# Reshaping an antibody Fv against an XRE family transcriptional regulator

The target is an XRE family transcriptional regulator from Cyanophyceae.

Target sequence: MLTDAPKVIRWRLREVMARKRITGRDLASALDLHETSISRLRASDTMPRLDGEQLNALCQALDCTPGDLLEYIPDDAGQGG

Starting template, an antibody Fv with heavy chain (HC) and light chain (LC), each numbered sequentially from its first residue: VH: QVQLVQSGAEVKKPGSSVKVSCKASGGSIRTSILSWVRQAPGQGLEWMGWIIPVLGRTNYAQKFQGRVIITADESSNTAYMELNSLKSEDTAVYYCAKRRRSDDPDSFLNIFGPLEIWGQGTMVTVSS VL: DIVLTQTPLSLPVSLGDQASISCRSSQSLLSINGKNRLHWYLQKPGQSPKLLIYKASNRFSGVPDRFSGSGSGTDFTLKISRVEAEDLGVYFCSQSTINAPITFGAGTKLELK

A model of the two together, with the target as the first chain:
Amino acid sequence: MLTDAPKVIRWRLREVMARKRITGRDLASALDLHETSISRLRASDTMPRLDGEQLNALCQALDCTPGDLLEYIPDDAGQGG
Amino acid sequence: QVQLVQSGAEVKKPGSSVKVSCKASGGSIRTSILSWVRQAPGQGLEWMGWIIPVLGRTNYAQKFQGRVIITADESSNTAYMELNSLKSEDTAVYYCAKRRRSDDPDSFLNIFGPLEIWGQGTMVTVSS
Amino acid sequence: DIVLTQTPLSLPVSLGDQASISCRSSQSLLSINGKNRLHWYLQKPGQSPKLLIYKASNRFSGVPDRFSGSGSGTDFTLKISRVEAEDLGVYFCSQSTINAPITFGAGTKLELK
Repeated sequence: MLTDAPKVIRWRLREVMARKRITGRDLASALDLHETSISRLRASDTMPRLDGEQLNALCQALDCTPGDLLEYIPDDAGQGG
Repeated sequence: QVQLVQSGAEVKKPGSSVKVSCKASGGSIRTSILSWVRQAPGQGLEWMGWIIPVLGRTNYAQKFQGRVIITADESSNTAYMELNSLKSEDTAVYYCAKRRRSDDPDSFLNIFGPLEIWGQGTMVTVSS
Repeated sequence: DIVLTQTPLSLPVSLGDQASISCRSSQSLLSINGKNRLHWYLQKPGQSPKLLIYKASNRFSGVPDRFSGSGSGTDFTLKISRVEAEDLGVYFCSQSTINAPITFGAGTKLELK
């Protein structure tokens, strides 16, 4: 069942990492982060707080675009505006 | 401390290729980000590309796209830069260099950080 | 590409002088997190470059405190409070912002008068 939540940006890091067969350990190494940081980042279904430089580095490390990592899911009628 | 030792000087003819090696000691190249930078005689520094061996990812400067191949061999702890279709303008000292590890907890992305450890350089001379 | 313009290109000094080298960037190097992605290297004759200052103002390990970096955004300065013989060589600024390839300034040769 779909939620009636406000407009959201869906965070697709888990799906991209799975498709490219990149482990959390290896991504954490490449980005100079702890594995737990990648585990938390990957576990979220909504976009975490990231700036453009962080998003760019993820895209370069994963060989993807921002559109691969983000999906706009609009609300039903009368919600977001 | 990590050290980077490069292969020896080479003299090449135009149209040929060169493959320069960069062997690491004191640390693994697998978890490093390595750049290749060249310096023509009496000139400045020019970045060629980087490799992230653990992810199998490379990125090349547009100028070298199609002519440069950067690879890594974990078993020998050695990175390689191959430059094809050599021209006299490719005469330079070629350096491998390793980025600085982050010491900033908010430095989520030090993928393009400063180059803290440099190899000794490899002179490549292209002449007929 | 981000262009880094260094001035002067040649800086004759006497030992003990204060030296000042400027690096100007064609685009801001200030990240949203307040970090300037500008670094300084010294290349002594016959040697590879060595990192001196990273992120505009942080001295790399083993670098003497007579070296200091300052500036933000597009304008950066490297200062040497008292030049010693071991400081002679060519100084390069470099940027490593995510939005563009790594680039270097043309260099400033610090040399004796």

Every structure here is modelled, and every stated effect on binding comes from a computed interface score, not from an experiment.

## 1. LC I32S

The mutation I32S sits in CDR-L1 of the LC. In the template, I32 has no lasting contact with the target.

With I32S in place, the binder is predicted to outbind the template, so S32 is carried forward. The S32 side chain hydrogen-bonds to target D51 and E53, and its backbone also bonds to E53. Nearby, LC N33 loses its hydrogen bond to D51 and LC R37 its salt bridge with E53. The likely reason for the gain is polarity: serine can hydrogen-bond to these acidic residues, whereas isoleucine's side chain cannot.

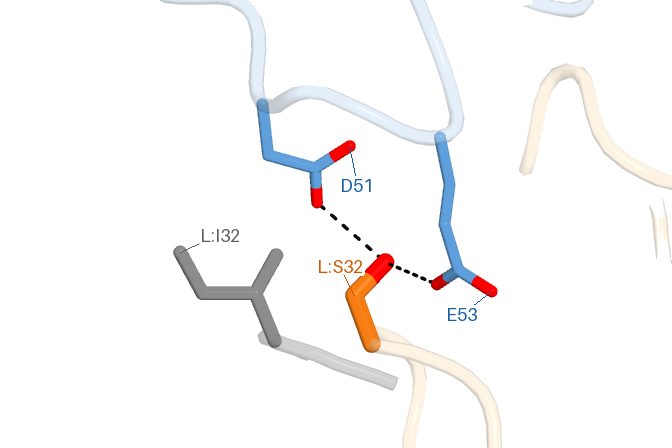
LC I32S beside target D51 and E53, with the old side chain in gray, the new one in orange and the target's residues in blue. The close-ups each come from a single predicted structure, whose polar contacts are dashed; some don't hold up in repeat predictions, and the text doesn't count them.

## 2. HC I111L with LC I98P

This variant pairs a CDR-H3 mutation, I111L, with a CDR-L3 mutation, I98P. HC I111 rests against target A61. LC I98 touches E53, N56 and A57, and its backbone hydrogen-bonds to Q60.

Under the I111L and I98P variant, interaction with the target is predicted to be about the same, and the template stays as it was. L111 now meets A57 instead of A61. P98 keeps E53 and N56 but loses A57 and the backbone bond to Q60. HC F112 gains contact with A57, and LC R37 regains its salt bridge with E53, while LC S32 gives up its bonds to E53. These gains and losses may roughly cancel.

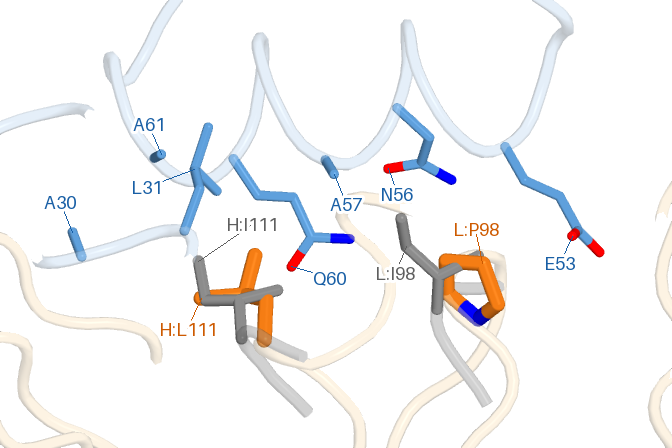
HC I111L and LC I98P near target E53, N56, A57, Q60 and A61.

## 3. HC R101T with HC F112L

Both mutations fall in CDR-H3. R101 forms a salt bridge with target D32, and F112 lies against Q60.

The variant's predicted affinity probably sinks below the template's, so neither mutation is kept. T101 only grazes D32, L112 finds no stable partner, and neighbouring HC I111 loses A61. Threonine carries no charge to pair with the acidic D32, which may explain part of the drop, though F112L could contribute as much.

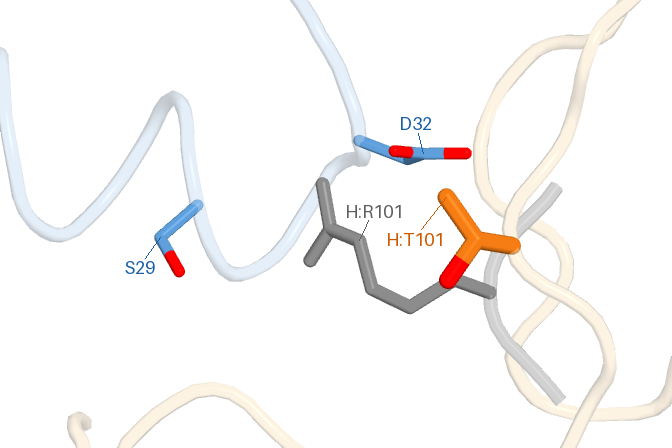
HC R101T near target S29 and D32.

## 4. HC P105I

P105, also in CDR-H3, makes only slight contact with target D32 and L33.

With P105I in place, the binder is predicted to match the template, which is retained. I105 settles against target H34, and HC D106 picks up a hydrogen bond to S37. The contacts don't show why these additions bring no predicted benefit.

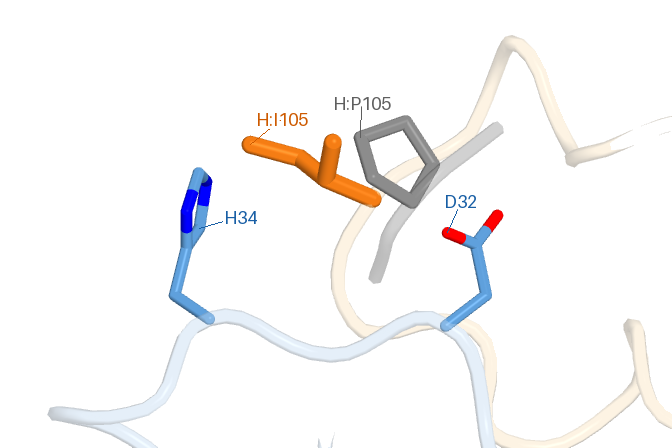
HC P105I near target D32 and H34.

## 5. HC R101K with HC I111L

Two CDR-H3 positions change again. R101 still has its salt bridge with target D32, and I111 its contact with A61.

Under the R101K and I111L variant, interaction with the target is predicted to be favoured, and both mutations enter the template. K101 lies against D32, although the model shows no salt bridge. L111 touches A30, L31, A57, Q60 and A61, all lightly, and HC F108 loses L41. Lysine does preserve the positive charge beside D32, but the contacts don't account for an improvement, nor do they say which mutation matters more.

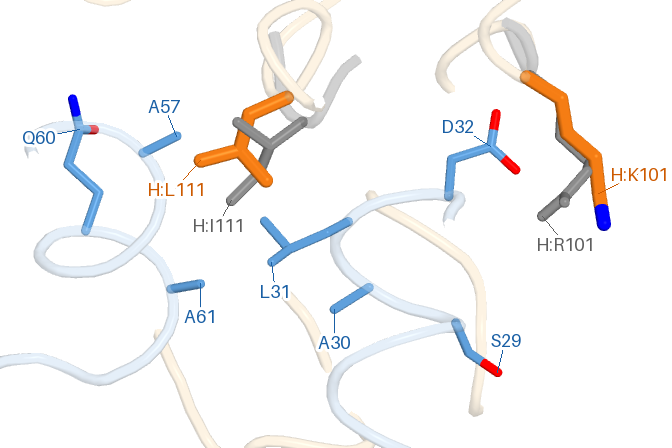
HC R101K and I111L around target D32, A57 and A61.

## 6. HC S102Y with LC S31T and LC S32R

One mutation is in CDR-H3 and two are in CDR-L1. HC S102 sits against target D32 and hydrogen-bonds to it through its backbone. LC S31 brushes E53, while LC S32 holds its hydrogen bonds to D51 and E53.

The variant's predicted affinity probably sinks below the template's, and the template is unchanged. Y102 keeps the backbone bond but not the side-chain contact, and T31 touches E53 as lightly as S31 did. R32 lies against D51 without any of serine's hydrogen bonds, though LC R37 recovers its salt bridge with E53. Losing the S32 bonds may hurt, but the three mutations can't be separated.

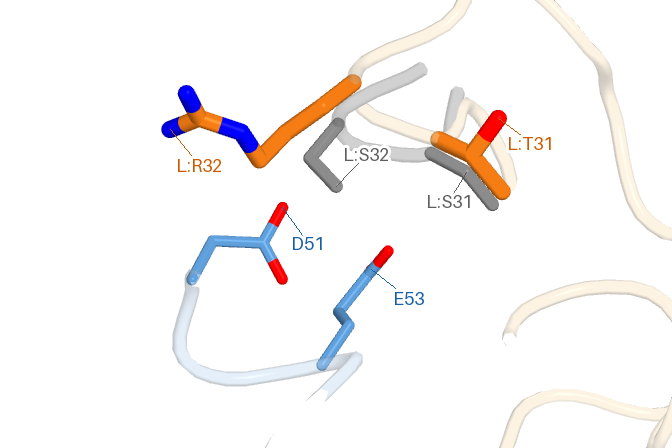
LC S31T and S32R beside target D51 and E53.

## 7. HC I52V with HC L55W and HC K101N

I52 and L55 belong to CDR-H2, K101 to CDR-H3. I52 touches target A30; L55 reaches I22, D26, L27, A30 and A61; K101 lies against D32.

With these three mutations in place, the binder is predicted to underperform the template by a wide margin, and none is kept. The model cannot place this variant reliably, so there are no new contacts to interpret. Tryptophan is much larger than leucine and may not fit among L55's many neighbours, but the other two mutations could also be at fault.

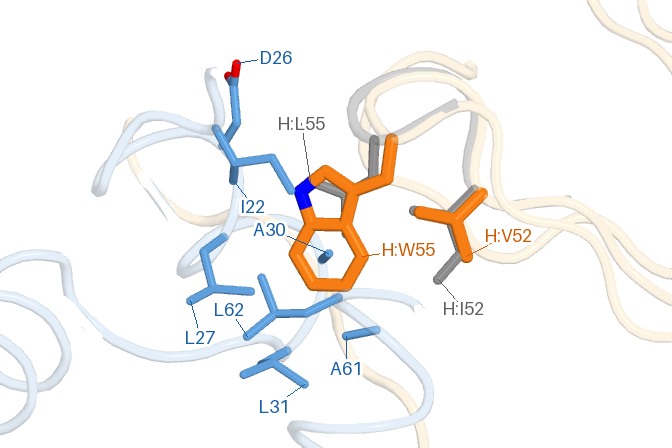
HC I52V and L55W laid onto the earlier design's pose, near target I22, D26, L27, A30 and A61.

## 8. HC S107T with HC L109F

Both positions are in CDR-H3. S107 has no steady partner on the target, while L109 sits against E53 and Q54.

Under the S107T and L109F variant, interaction with the target is predicted to be disfavoured, and the template stands. T107 remains without a partner, and F109 loses both of L109's. HC R99 also drops its side-chain hydrogen bond to the backbone of target A30. Phenylalanine's bulkier ring may not fit where leucine does.

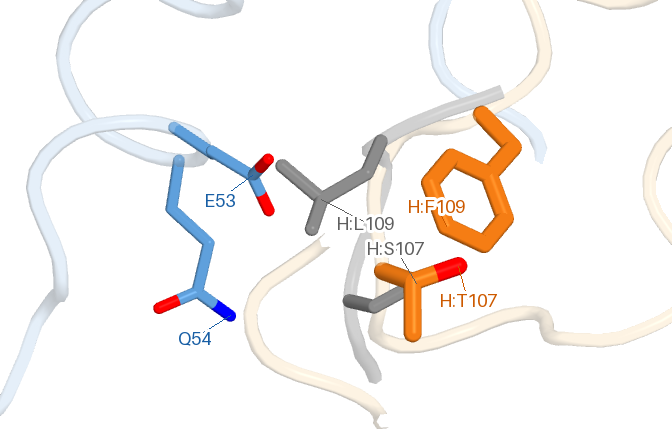
HC S107T and L109F near target E53 and Q54.

## 9. HC I52L with HC R57K and HC R99F

I52 and R57 are in CDR-H2, R99 in CDR-H3. I52 touches target A30. R57 forms a salt bridge with D63, and its side chain hydrogen-bonds to the backbone of Q60. The R99 side chain does likewise with the backbone of A30.

The variant's predicted affinity probably sinks far below the template's, so all three mutations are dropped. Again no trustworthy pose emerges from which to read contacts. R99F replaces a charged, hydrogen-bonding side chain with a nonpolar one, a plausible contributor, but its share can't be isolated.

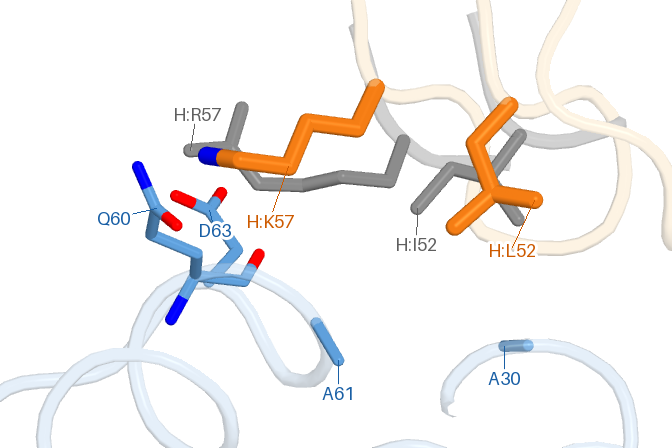
HC I52L and R57K near target A30, Q60, A61 and D63.

## 10. HC D106L

D106, in CDR-H3, makes only faint contact with target L33 and S37 in this template.

With D106L in place, the binder is predicted to underperform the template, which keeps its aspartate. L106 grazes Q54 instead. Leucine gives up both charge and hydrogen-bonding ability, but contacts this faint explain little of the loss.

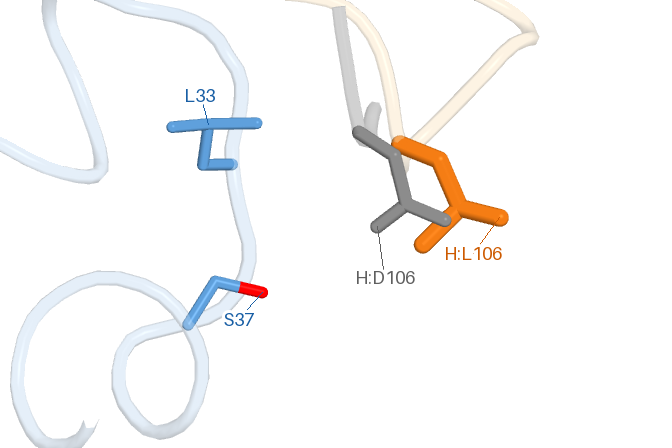
HC D106L near target L33 and S37.

## 11. HC R99T with HC K101N and LC I98M

Two CDR-H3 mutations join one in CDR-L3. HC R99 hydrogen-bonds to the backbone of target A30, and HC K101 lies against D32. LC I98 touches E53, N56 and A57, with its backbone bonded to Q60.

Under this triple variant, interaction with the target is predicted to be disfavoured, and the template is kept. T99 has no lasting contact, N101 stays against D32, and M98 touches N56 and Q60 while keeping its backbone bond. HC F108 gains L41, and HC N110 gains L31 and a side-chain bond to the backbone of A30, but HC L109 loses Q54. Removing two positive charges from the neighbourhood of acidic D32 may outweigh those gains.

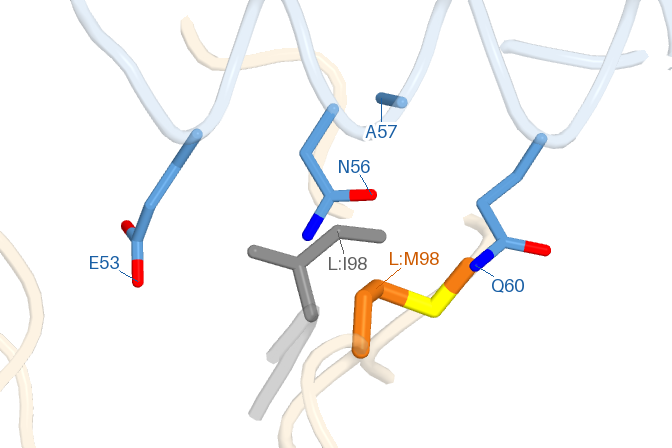
LC I98M near target E53, N56, A57 and Q60.

## 12. HC F112Y with LC I98Y and LC A100L

The HC mutation is in CDR-H3, the LC pair in CDR-L3. HC F112 lies against target Q60. LC I98 has the contacts just described, and LC A100 has none that last.

The variant's predicted affinity probably rises far above the template's, and all three mutations are carried forward. Y112 touches A57 and Q60 and hydrogen-bonds to Q60. Y98 keeps E53, N56 and the backbone bond to Q60, but not A57; L100 just reaches Q60. Elsewhere, HC R99 and K101 both form salt bridges with D32, and HC D106 meets L33. HC F108 loses A57, and LC N99 its hydrogen bond to N56. Tyrosine combines an aromatic ring with a polar group, which may suit this mixed surface, though the credit can't be divided.

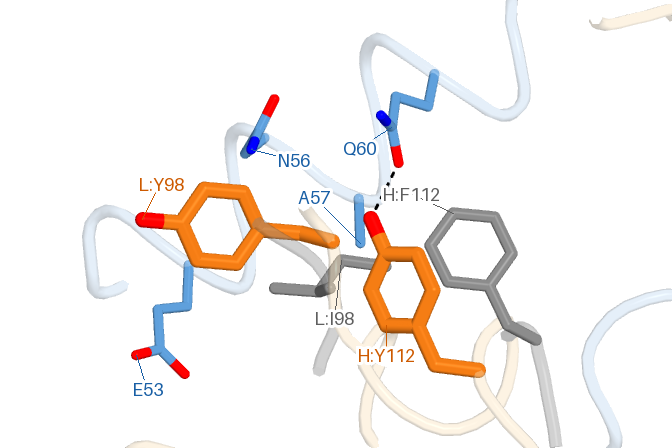
HC F112Y and LC I98Y around target E53, N56, A57 and Q60.

## 13. HC L111F with LC S32E and LC Y98P

These mutations touch CDR-H3, CDR-L1 and CDR-L3. HC L111 sits against target L31 and A57. LC S32 hydrogen-bonds to D51 and E53, and LC Y98 covers E53 and N56 with its backbone bonded to Q60.

With all three in place, the binder is predicted to underperform the template by a wide margin, and none is kept. F111 adds Q60 to its contacts, and P98 loses the backbone bond. E32 bonds to the backbone of G52 but lies close to D51, so two negative charges face each other, a likely source of repulsion. Small gains by HC I52, V54 and Y112 accompany losses by HC T31, L55 and D106. No single mutation can be blamed.

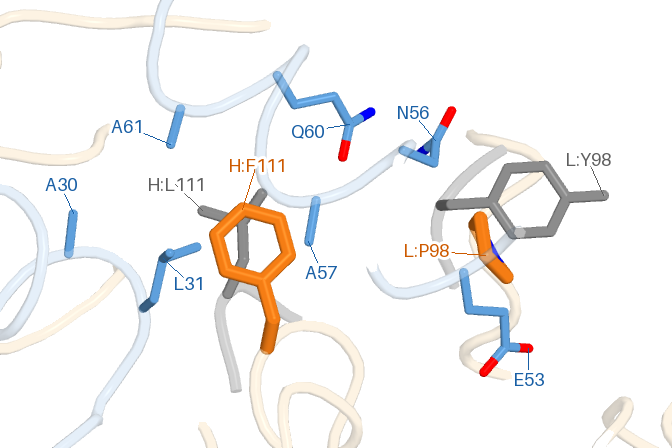
HC L111F and LC Y98P near target L31, E53, N56, A57 and Q60.

## 14. HC D106L

The mutation from variant 10 returns in the newer template, where D106 is far more engaged. It touches target L33 and H34, and its side chain hydrogen-bonds to H34, including the backbone, and to S37.

Under the D106L variant, interaction with the target is predicted to be disfavoured, and D106 stays. L106 only skims L33, S37 and Q54. HC N110 gains L31 and HC L111 gains A61, while HC T31, L55 and S102 each lose a contact. Leucine cannot replace aspartate's hydrogen bonds, the probable cause here.

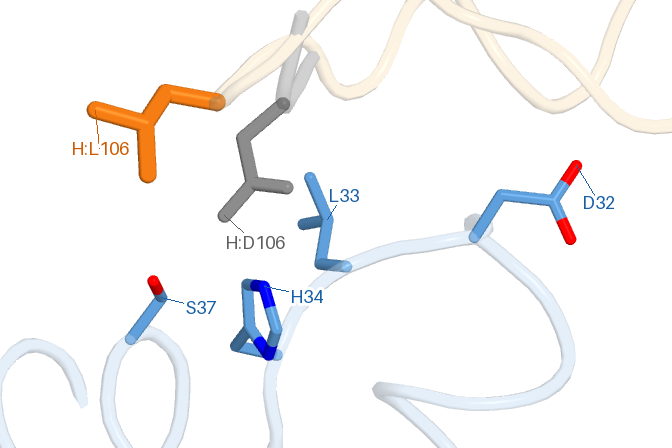
HC D106L near target D32, L33, H34 and S37.

## 15. HC R57Y with HC S107M and LC L30K

The positions lie in CDR-H2, CDR-H3 and CDR-L1. HC R57 retains its salt bridge with target D63 and its bond to the backbone of Q60. HC S107 brushes L31, L33 and Q54, and LC L30 brushes E53.

The variant's predicted affinity probably sinks below the template's, which is left unchanged. Y57 rests against Q60 but loses D63. M107 adds faint touches to L41 and L50, and K30 is no closer to E53. New backbone bonds from HC D106 and F108 to Q54 come with the loss of D106's bond to the backbone of H34. Tyrosine has no positive charge to offer D63, a likely but unisolated cause.

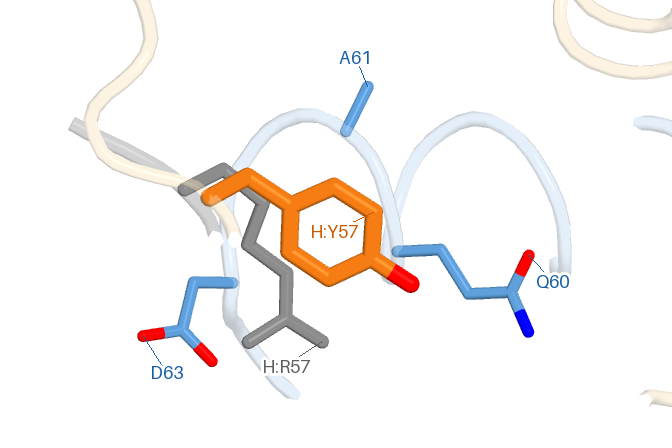
HC R57Y near target Q60, A61 and D63.

## The overall best

The template from variant 12 remains the best, predicted to bind far better than the start. It carries HC R101K, I111L and F112Y, and LC I32S, I98Y and A100L.

Final sequence: VH: QVQLVQSGAEVKKPGSSVKVSCKASGGSIRTSILSWVRQAPGQGLEWMGWIIPVLGRTNYAQKFQGRVIITADESSNTAYMELNSLKSEDTAVYYCAKRRKSDDPDSFLNLYGPLEIWGQGTMVTVSS VL: DIVLTQTPLSLPVSLGDQASISCRSSQSLLSSNGKNRLHWYLQKPGQSPKLLIYKASNRFSGVPDRFSGSGSGTDFTLKISRVEAEDLGVYFCSQSTYNLPITFGAGTKLELK

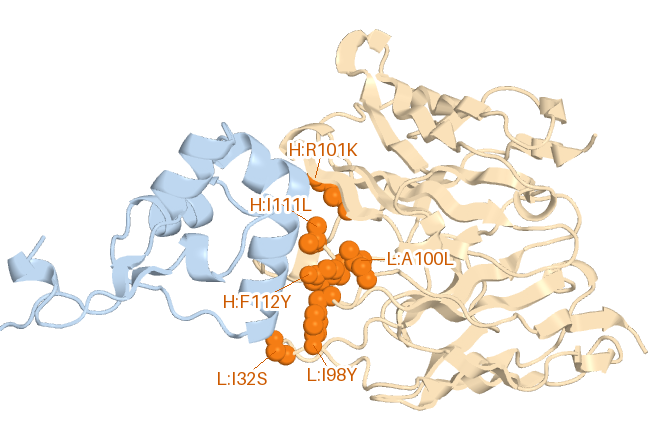
The whole final complex, with the target in pale blue, the binder in pale orange and side chains that differ from the start as orange spheres.

## What this target wants from a binder

The predictions favour positive charge facing the target's acidic residues: HC R57 toward D63, and HC R99 and K101 toward D32. Every uncharged replacement at these positions appears in a weaker variant, though always alongside other mutations.

HC D106 is the clearest case for a polar, hydrogen-bonding side chain, near H34 and S37. Leucine there, tested alone in two templates, is predicted to be worse both times.

Nonpolar side chains suit the greasy patches. HC F108 fills the one formed by L33, I38, L41, L50 and L58, and HC L55 covers I22, L27, A30 and A61. F108 is never mutated, so its importance is inferred from contacts alone. Larger aromatics at HC 55, 109 and 111 occur only in weaker variants, again never alone.

Around A57 and Q60, tyrosine at HC 112 and LC 98 belongs to the most favoured combination, with the credit shared. At LC 32, small, polar serine is supported by a test of its own. Arginine and glutamate there appear only in weaker combinations, and a negative charge so close to D51 and E53 is best avoided.